# A nanobody interface with an Atu4866 domain

The surface covered by the binder, on an Atu4866 domain-containing protein from Actinoplanes, consisted of several strands and their adjoining loops, with hydrophobic side chains set among arginines and lysines.

Target sequence: MRFHRHVDTTDLDAAGVPVGPWLSADGTVRLDIKTDGTYVGKVLGRKRPARGTYHLEDGVLTLDDDSGLHTPVTVRGDALEMAGHRLGRVAL

Starting nanobody: EVQLVESGGGLVQPGGSLRLSCAASGRTSRILALAWFRQAPGQEREFVAGITLRGGTTLYADSVRGRFTNSRDNSKNTLYLQMNSLRAEDTAVYYCAAIYDEYDSDTGYGYLSAYWGQGTLVTVSS

The predicted pose of the binder on its target:
């Protein structure tokens, strides 16, 4: 078995997780990645957030929704790519 | 609530420049982002440019990247859109939007909402 250690970006926190709030380019998708291992996803026009946990394996972050859906998140420099959205970091 | 007043639209020749302003007043303390959208006749409203109010992160649609610059005046909650190298396809009504994370007391959750200005017309024609 080949162990592959891969650093895909330069903007990871101490745990390699892109914690904090993120917003899509069009302002319609917000993703809050929390230090406690959970996330909240919000979509403009929907009153109920997506919620769940996340895990990071081999440099790939995966959101594990409470419904059972798994969504990969790719870190690209100072942005995230998720479900066809490009998200930039927001300060709160 | 929040009031958004766009200004600066007008008629301009291709290759020209124009600067739009969006003044936000009223309930401005919880705005996450200010953004420009545009709508040409018969088309759906499309995102143009946005800026986060904290951190100042700027996001652009691919069709305007390199030509349009979003900025804001922190002291006045005013969003600016500098439009350079204008093209006929930039002709549209430009809308300012304020994006909030609202609390819904019935569900106990936050949700995203947008409040819109009345729009300002930009016409790019020779």
């Amino acid at each position: 078995m080949r162990f592959h250690r891969h650093v895909d970006t330069t903007d990871l926190d101490a745990a390699g997780v892109p914690v904090g709030p993120w917003l899509s380019a069009d302002g319609t998708v917000r993703l809050d990645i929390k230090t406690d291992g959970t996330y909240v996803g919000k979509v403009l026009g929907r009153k109920r957030p997506a919620r769940g946990t996340y895990h990071l394996e081999d440099g790939v972050l995966t959101l594990d929704d409470d419904s059972g859906l798994h969504t990969p998140v790719t870190v690209r420099g100072d942005a995230l790519e998720m479900a066809g959205h490009r998200l930039g970091r927001v300060a709160l | 609530e929040v009031q958004l007043v766009e200004s600066g639209g007008g008629l301009v020749q291709p290759g020209g420049s124009l600067r739009l302003s969006c003044a936000a007043s009223g309930r401005t303390s919880r705005i996450l982002a200010l953004a420009w959208f545009r709508q040409a006749p018969g088309q759906e409203r499309e995102f143009v440019a946005g800026i986060t109010l904290r951190g100042g992160t700027t996001l652009y649609a691919d069709s305007v990247r390199g030509r349009f610059t979003n900025s804001r005046d922190n002291s006045k909650n005013t969003l600016y859109l500098q439009m350079n190298s204008l093209r006929a396809e930039d002709t549209a009504v430009y809308y300012c939007a304020a994006i909030y994370d609202e609390y819904d007391s019935d569900t106990g959750y936050g949700y995203l909402s947008a409040y819109w200005g009345q729009g300002t017309l930009v016409t790019v024609s020779s």

All structures and binding outcomes were predicted by computer, and none was measured. Numbering runs sequentially along each chain rather than following an antibody scheme. Each round introduced replacements into the parent, the best nanobody up to that point.

## The central strands and the CDR2 face

Round 1 tested L112Q, at a CDR3 leucine that lay against target T28, V29, R30, K42, V43 and L44. The binder was expected to bind less tightly. No reliable pose emerged, perhaps because a polar amide suited this largely nonpolar contact poorly.

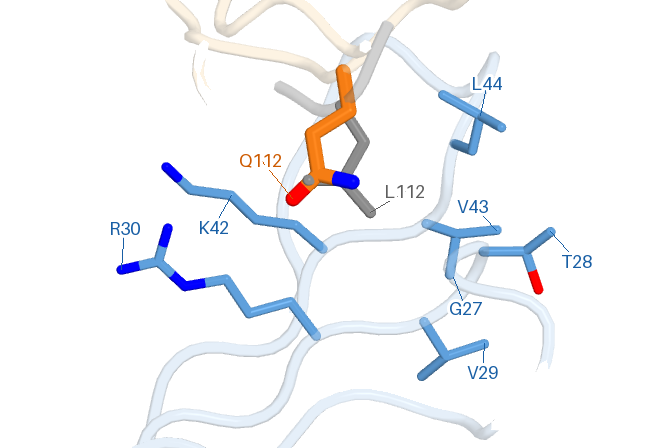
L112Q beside target V29, R30, K42 and L44, with the old side chain gray, the new one orange and target residues blue. In every panel, a dashed line is a polar contact in that particular model; the discussion ignores those that don't recur across predictions.

Round 2 made T52L in CDR2, where threonine grazed target L23 and V90. Carrying it, the binder was impaired in predicted binding. Its placement was uncertain, but leucine may have been too large for the site.

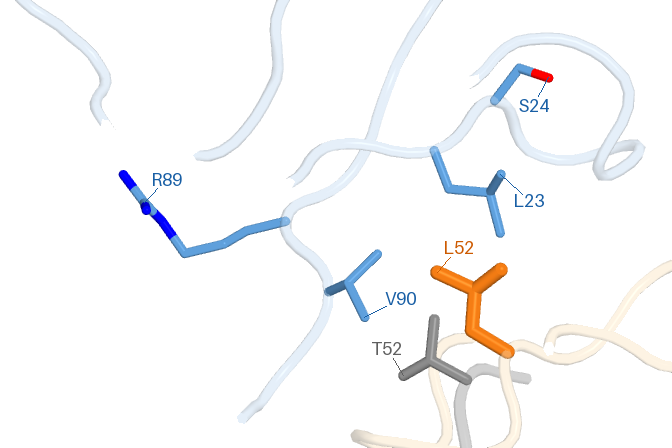
T52L with target L23 and V90.

In round 3, T57W replaced a CDR2 threonine that only brushed target R89. The predicted effect on affinity was beneficial, and the variant became the parent. Tryptophan spread over target S24, A25, A79, R86, L87 and G88, plausibly covering surface that threonine could not reach.

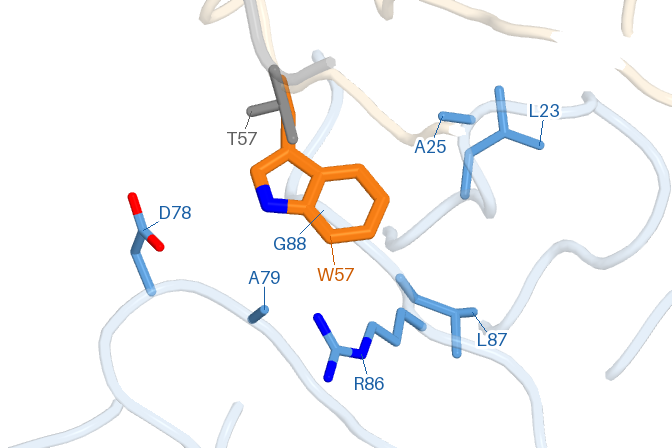
T57W with target A25, A79, R86 and L87, the old binder superimposed on the new pose.

Round 4 assessed G50L+D101S. The CDR2 glycine skimmed target A25, while the CDR3 aspartate formed salt bridges with target R30 and K42. The binder underperformed the parent in the prediction. It adopted a different pose, with L50 against target V90 and S101 hydrogen-bonded to the backbone of target A25, so neither replacement could be blamed alone.

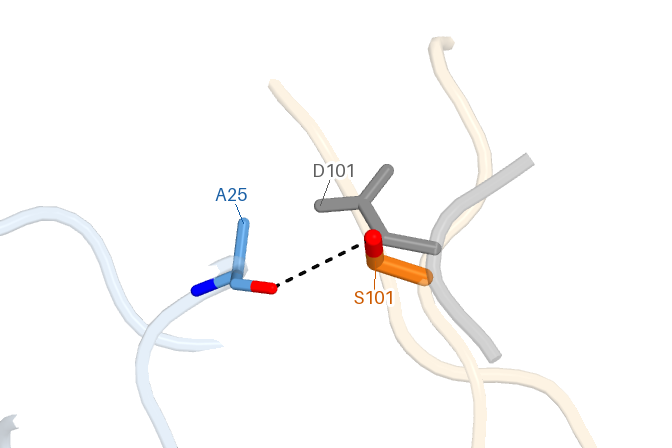
D101S with target A25, the old binder overlaid on the new pose.

Round 5 combined L59F+A114G, at residues resting on target A25 and L44, respectively. For modelled binding, the pair was very harmful. No dependable pose was found to distinguish crowding by phenylalanine from loss of the alanine methyl.

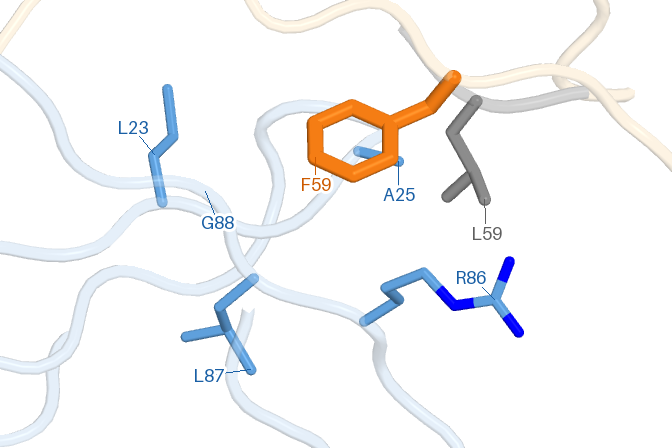
L59F with target A25 and R86.

## Around the target's S24–T28 loop

Round 6 introduced G55P+I99T. The CDR2 glycine had no stable contact, and the CDR3 isoleucine lay on target G27. The binder was expected to bind much more tightly, and both replacements were carried forward. P55 met target V90, while T99 kept the G27 contact and added a hydrogen bond to its backbone. A stiffer loop and a well-placed hydroxyl could each have contributed.

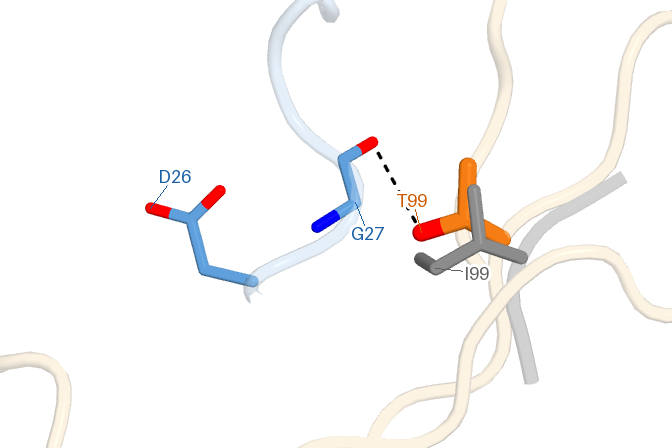
I99T with target D26 and G27.

Round 7 tested A33W, at a CDR1 alanine in light contact with target L23, S24, A25 and G27. The binder was severely impaired in predicted binding. Tryptophan pressed on target L23, D26 and G27, but binder F47, T52 and D101 each lost a contact, suggesting that the ring wedged the partners apart.

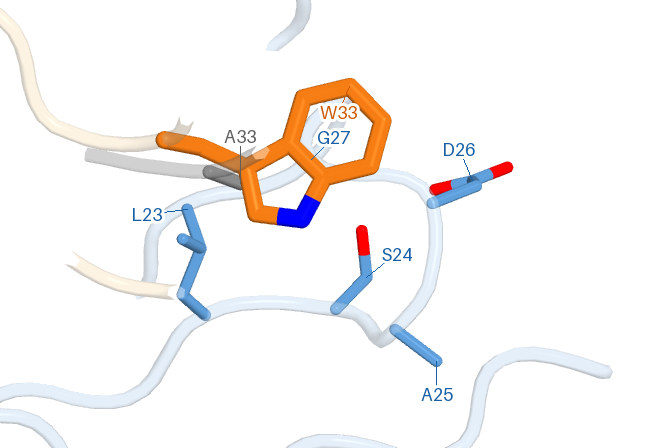
A33W with target L23, D26 and G27.

In round 8, P55Y+L59F replaced residues lying on target V90 and R86, respectively. The computed effect on affinity was strongly detrimental. Both rings gained neighbours, Y55 reaching target R89 and F59 target A25, yet binder R54 lost its backbone hydrogen bond to target A91 and binder T52 left target L23. The combined bulk may have displaced CDR2.

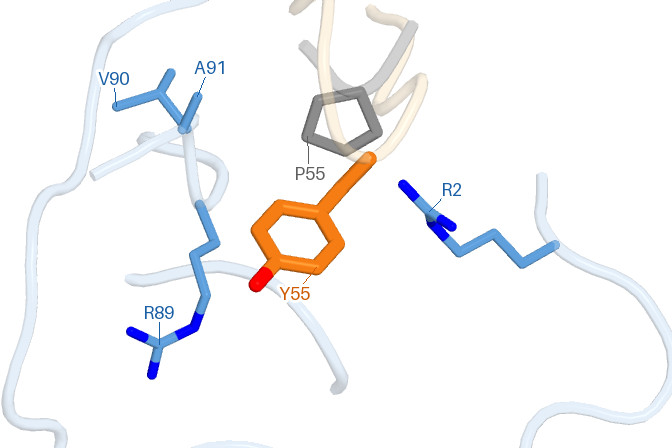
P55Y with target R89, V90 and A91.

Round 9 assessed A35F, at a CDR1 alanine against target D26. The binder fell far short of the parent in predicted binding. Phenylalanine still touched D26, but binder F47 no longer did, and the R54 bond to target A91 disappeared. There was apparently too little room for a ring.

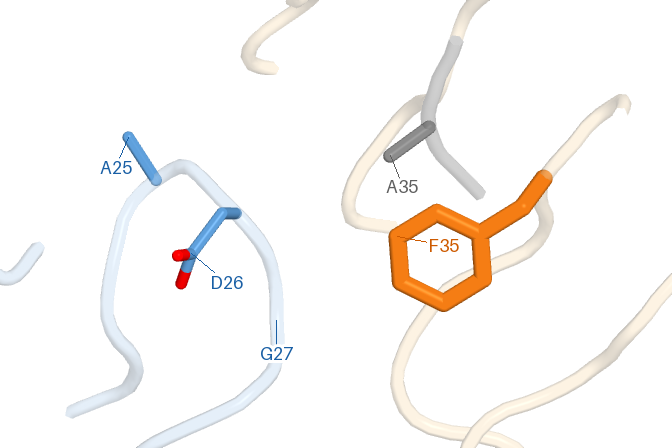
A35F with target A25, D26 and G27.

## The flanking contacts of CDR2 and CDR3

Round 10 made G110S, where CDR3 passed lightly over target K42, K47 and P49. For predicted binding it was inconsequential, and the parent was retained. Serine merely brushed the two lysines, seemingly adding little.

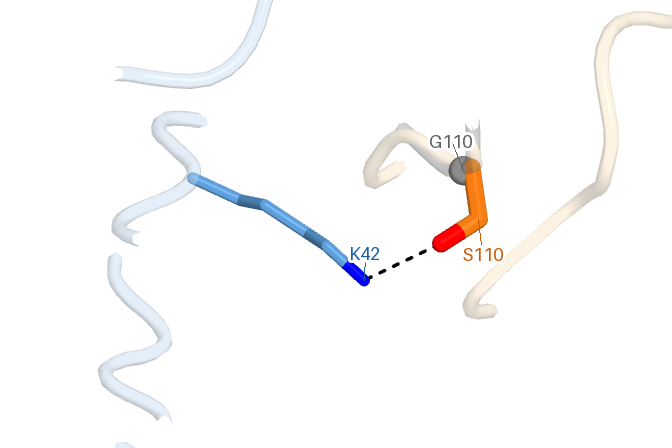
G110S with target K42.

Round 11 tested T52K, at a threonine now seated on target L23 and V90. The binder was expected to bind far less tightly. Lysine kept both contacts, reached target G88 and R89, and hydrogen-bonded to the R89 backbone, so the contacts did not explain the loss. As with leucine, a longer side chain may have fitted poorly, here also bringing positive charge near an arginine.

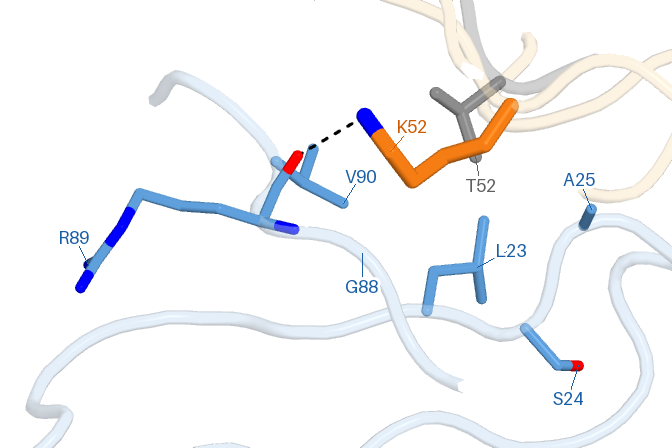
T52K with target L23, G88, R89 and V90.

Round 12 paired A33N+L112Y, altering the alanine beside the target loop and the leucine on the central strands. Carrying both, the binder was greatly impaired in modelled binding. No credible pose resulted. Either enlargement could have been responsible, since both positions had already resisted replacement.

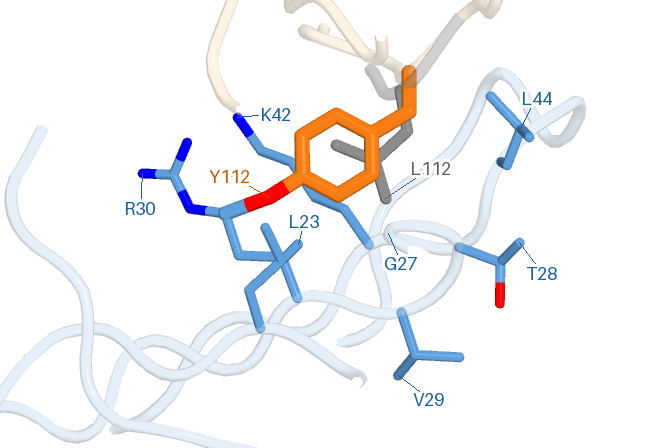
L112Y with target V29, R30, K42 and L44.

In round 13, G50V changed only the glycine skimming target A25. The predicted effect on affinity was sharply detrimental. Valine met target D26, while binder T52, D101 and L112 lost contact with target V90, K42 and T28, respectively. Together with round 4, this suggested that a side chain here obstructed close approach.

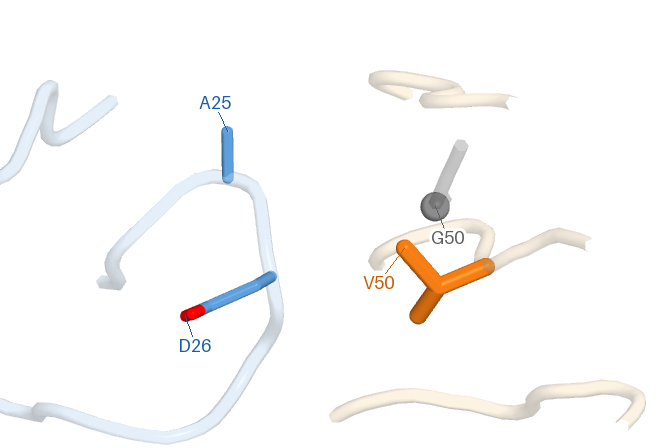
G50V with target A25 and D26.

Round 14 assessed D104W+Y109W in CDR3. The aspartate formed a salt bridge with target K47, and the tyrosine lay on target P49 and R51. The binder was predicted to underperform the parent by a wide margin. Without a trustworthy pose, lost charge pairing and added bulk could not be separated.

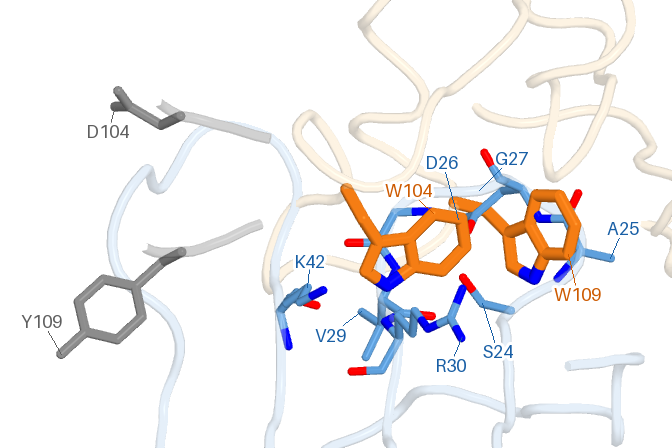
D104W+Y109W with target S24–R30 and K42, the variant superimposed on the earlier design's pose.

Round 15 made W57N, at the tryptophan covering target A25, A79, R86, L87 and G88. For computed binding it made little difference, and tryptophan stayed. Asparagine exchanged that broad contact for a hydrogen bond to the backbone of target R89, which may have compensated.

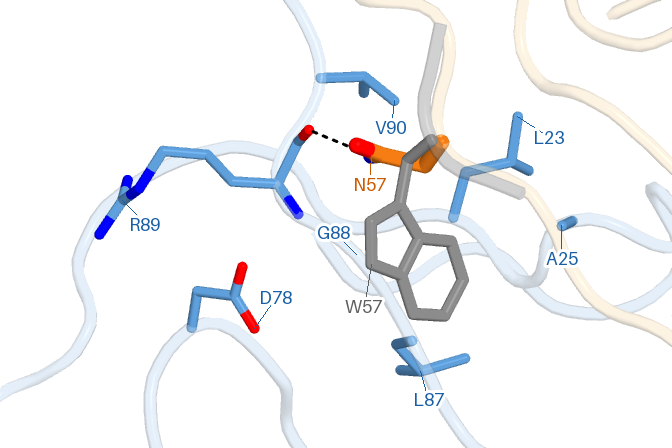
W57N with target A25, L87, G88 and R89.

## The target's basic side chains

Round 16 introduced Y109K+G110P, at the tyrosine on target P49 and R51 and the glycine grazing target K42, K47 and P49. The binder was expected to bind less tightly. K109 kept P49 but brought like charge close to R51. P110 met K42, while binder D101 lost its packing there and L112 left target T28. Repulsion or a distorted loop could have accounted for this.

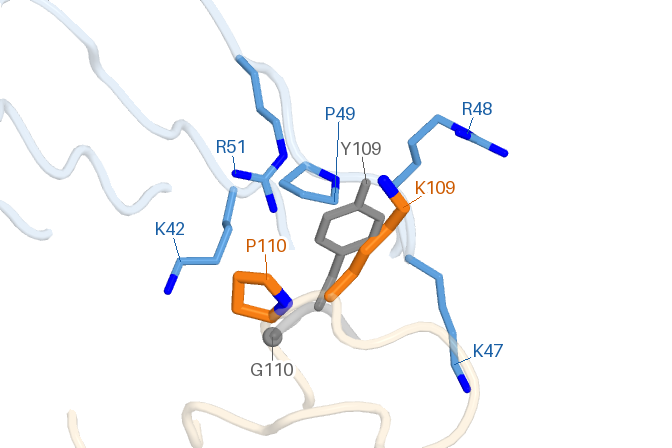
Y109K+G110P with target K42, P49 and R51.

Round 17 tested L59Q+D101L. The leucine rested on target R86, and the aspartate bridged target R30 and K42. The binder was improved in predicted binding and became the parent. Q59 lay on target A25 and L101 on target R30, although the salt bridges from position 101 were gone, as was that between binder D104 and target K47. Nonpolar contact along the arginine may have offset them, but neither replacement was tested alone.

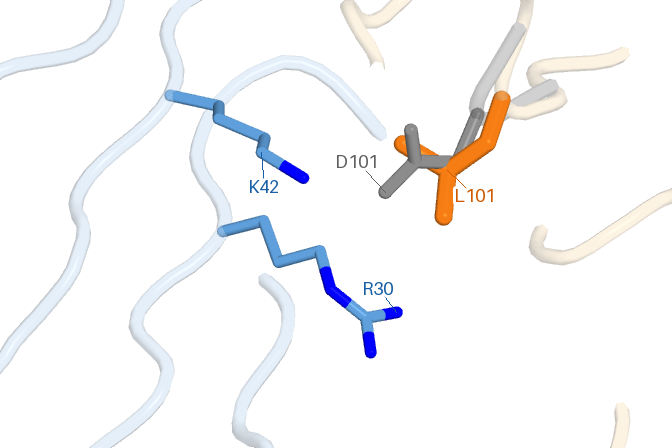
D101L with target R30 and K42.

In round 18, Y109D+S113P replaced the tyrosine, which lay on target P49 and R51 and now hydrogen-bonded to the latter, and a serine brushing target L44. The modelled effect on affinity was heavily detrimental. D109 formed a salt bridge with R51 and P113 still brushed L44, but binder Y111 left target K47, and L112 left target T28 and L44. Loss of the ring or the constraint of proline may have unseated CDR3.

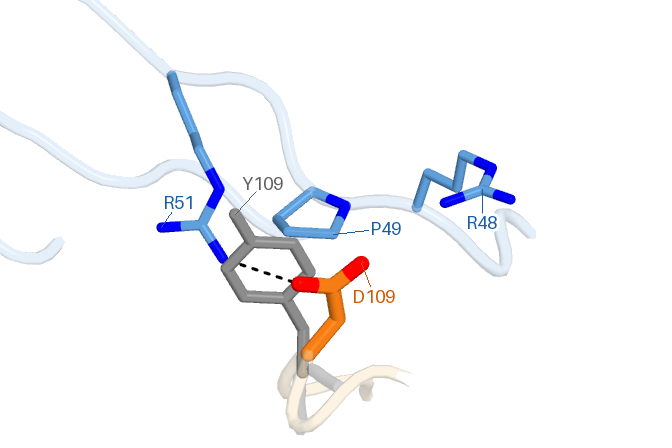
Y109D with target P49 and R51.

Round 19 assessed L32V+S113N, at residues lightly touching target L23 and R30, and target L44, respectively. The binder was predicted to perform like the parent, which was kept. V32 settled on L23 and N113 remained marginal, consistent with both positions contributing little.

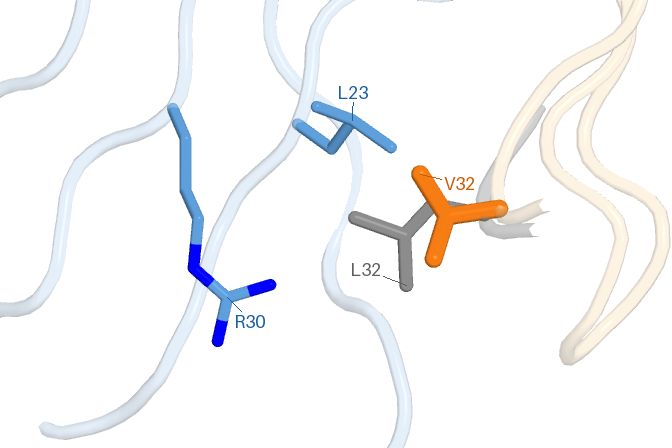
L32V with target L23 and R30.

## What the target favored

The best design came from round 17 and carried G55P+T57W+L59Q+I99T+D101L. It had a confidently modelled interface and was predicted to bind far better than the starting nanobody.

Final sequence: EVQLVESGGGLVQPGGSLRLSCAASGRTSRILALAWFRQAPGQEREFVAGITLRPGWTQYADSVRGRFTNSRDNSKNTLYLQMNSLRAEDTAVYYCAATYLEYDSDTGYGYLSAYWGQGTLVTVSS

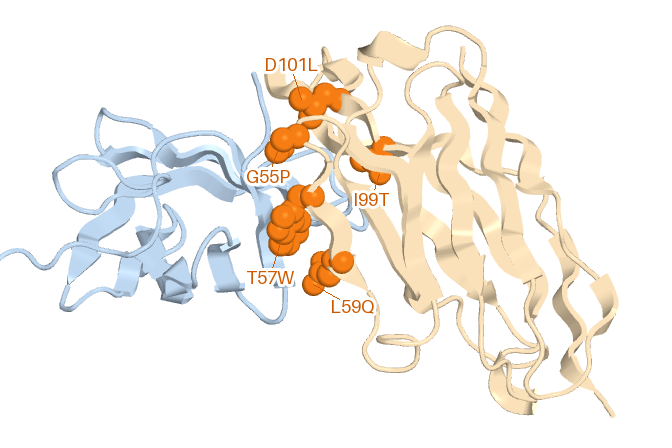
The final complex, with the target pale blue, the binder pale orange and side chains differing from the start as orange spheres.

The predictions favored a close fit around the target's S24–T28 loop, with binder A33, A35 and G50 kept small and T52 compact. Binder L112 was best left as leucine on the central strands. Proline at 55 with threonine at 99 was favored as a pair, the threonine bonding to the backbone of target G27. Position 57 accepted either a broad tryptophan or a hydrogen-bonding asparagine, and glutamine at 59 was favored together with leucine at 101. Tyrosine at 109 appeared to suit target P49 and R51, although it was only ever replaced alongside another residue.

Despite the target's basic surface, salt bridges did not guarantee better predicted binding. The predictions argued against bulk beside the target loop, lysine near its arginines, and replacements that loosened binder L112 or broke the backbone bond between binder R54 and target A91.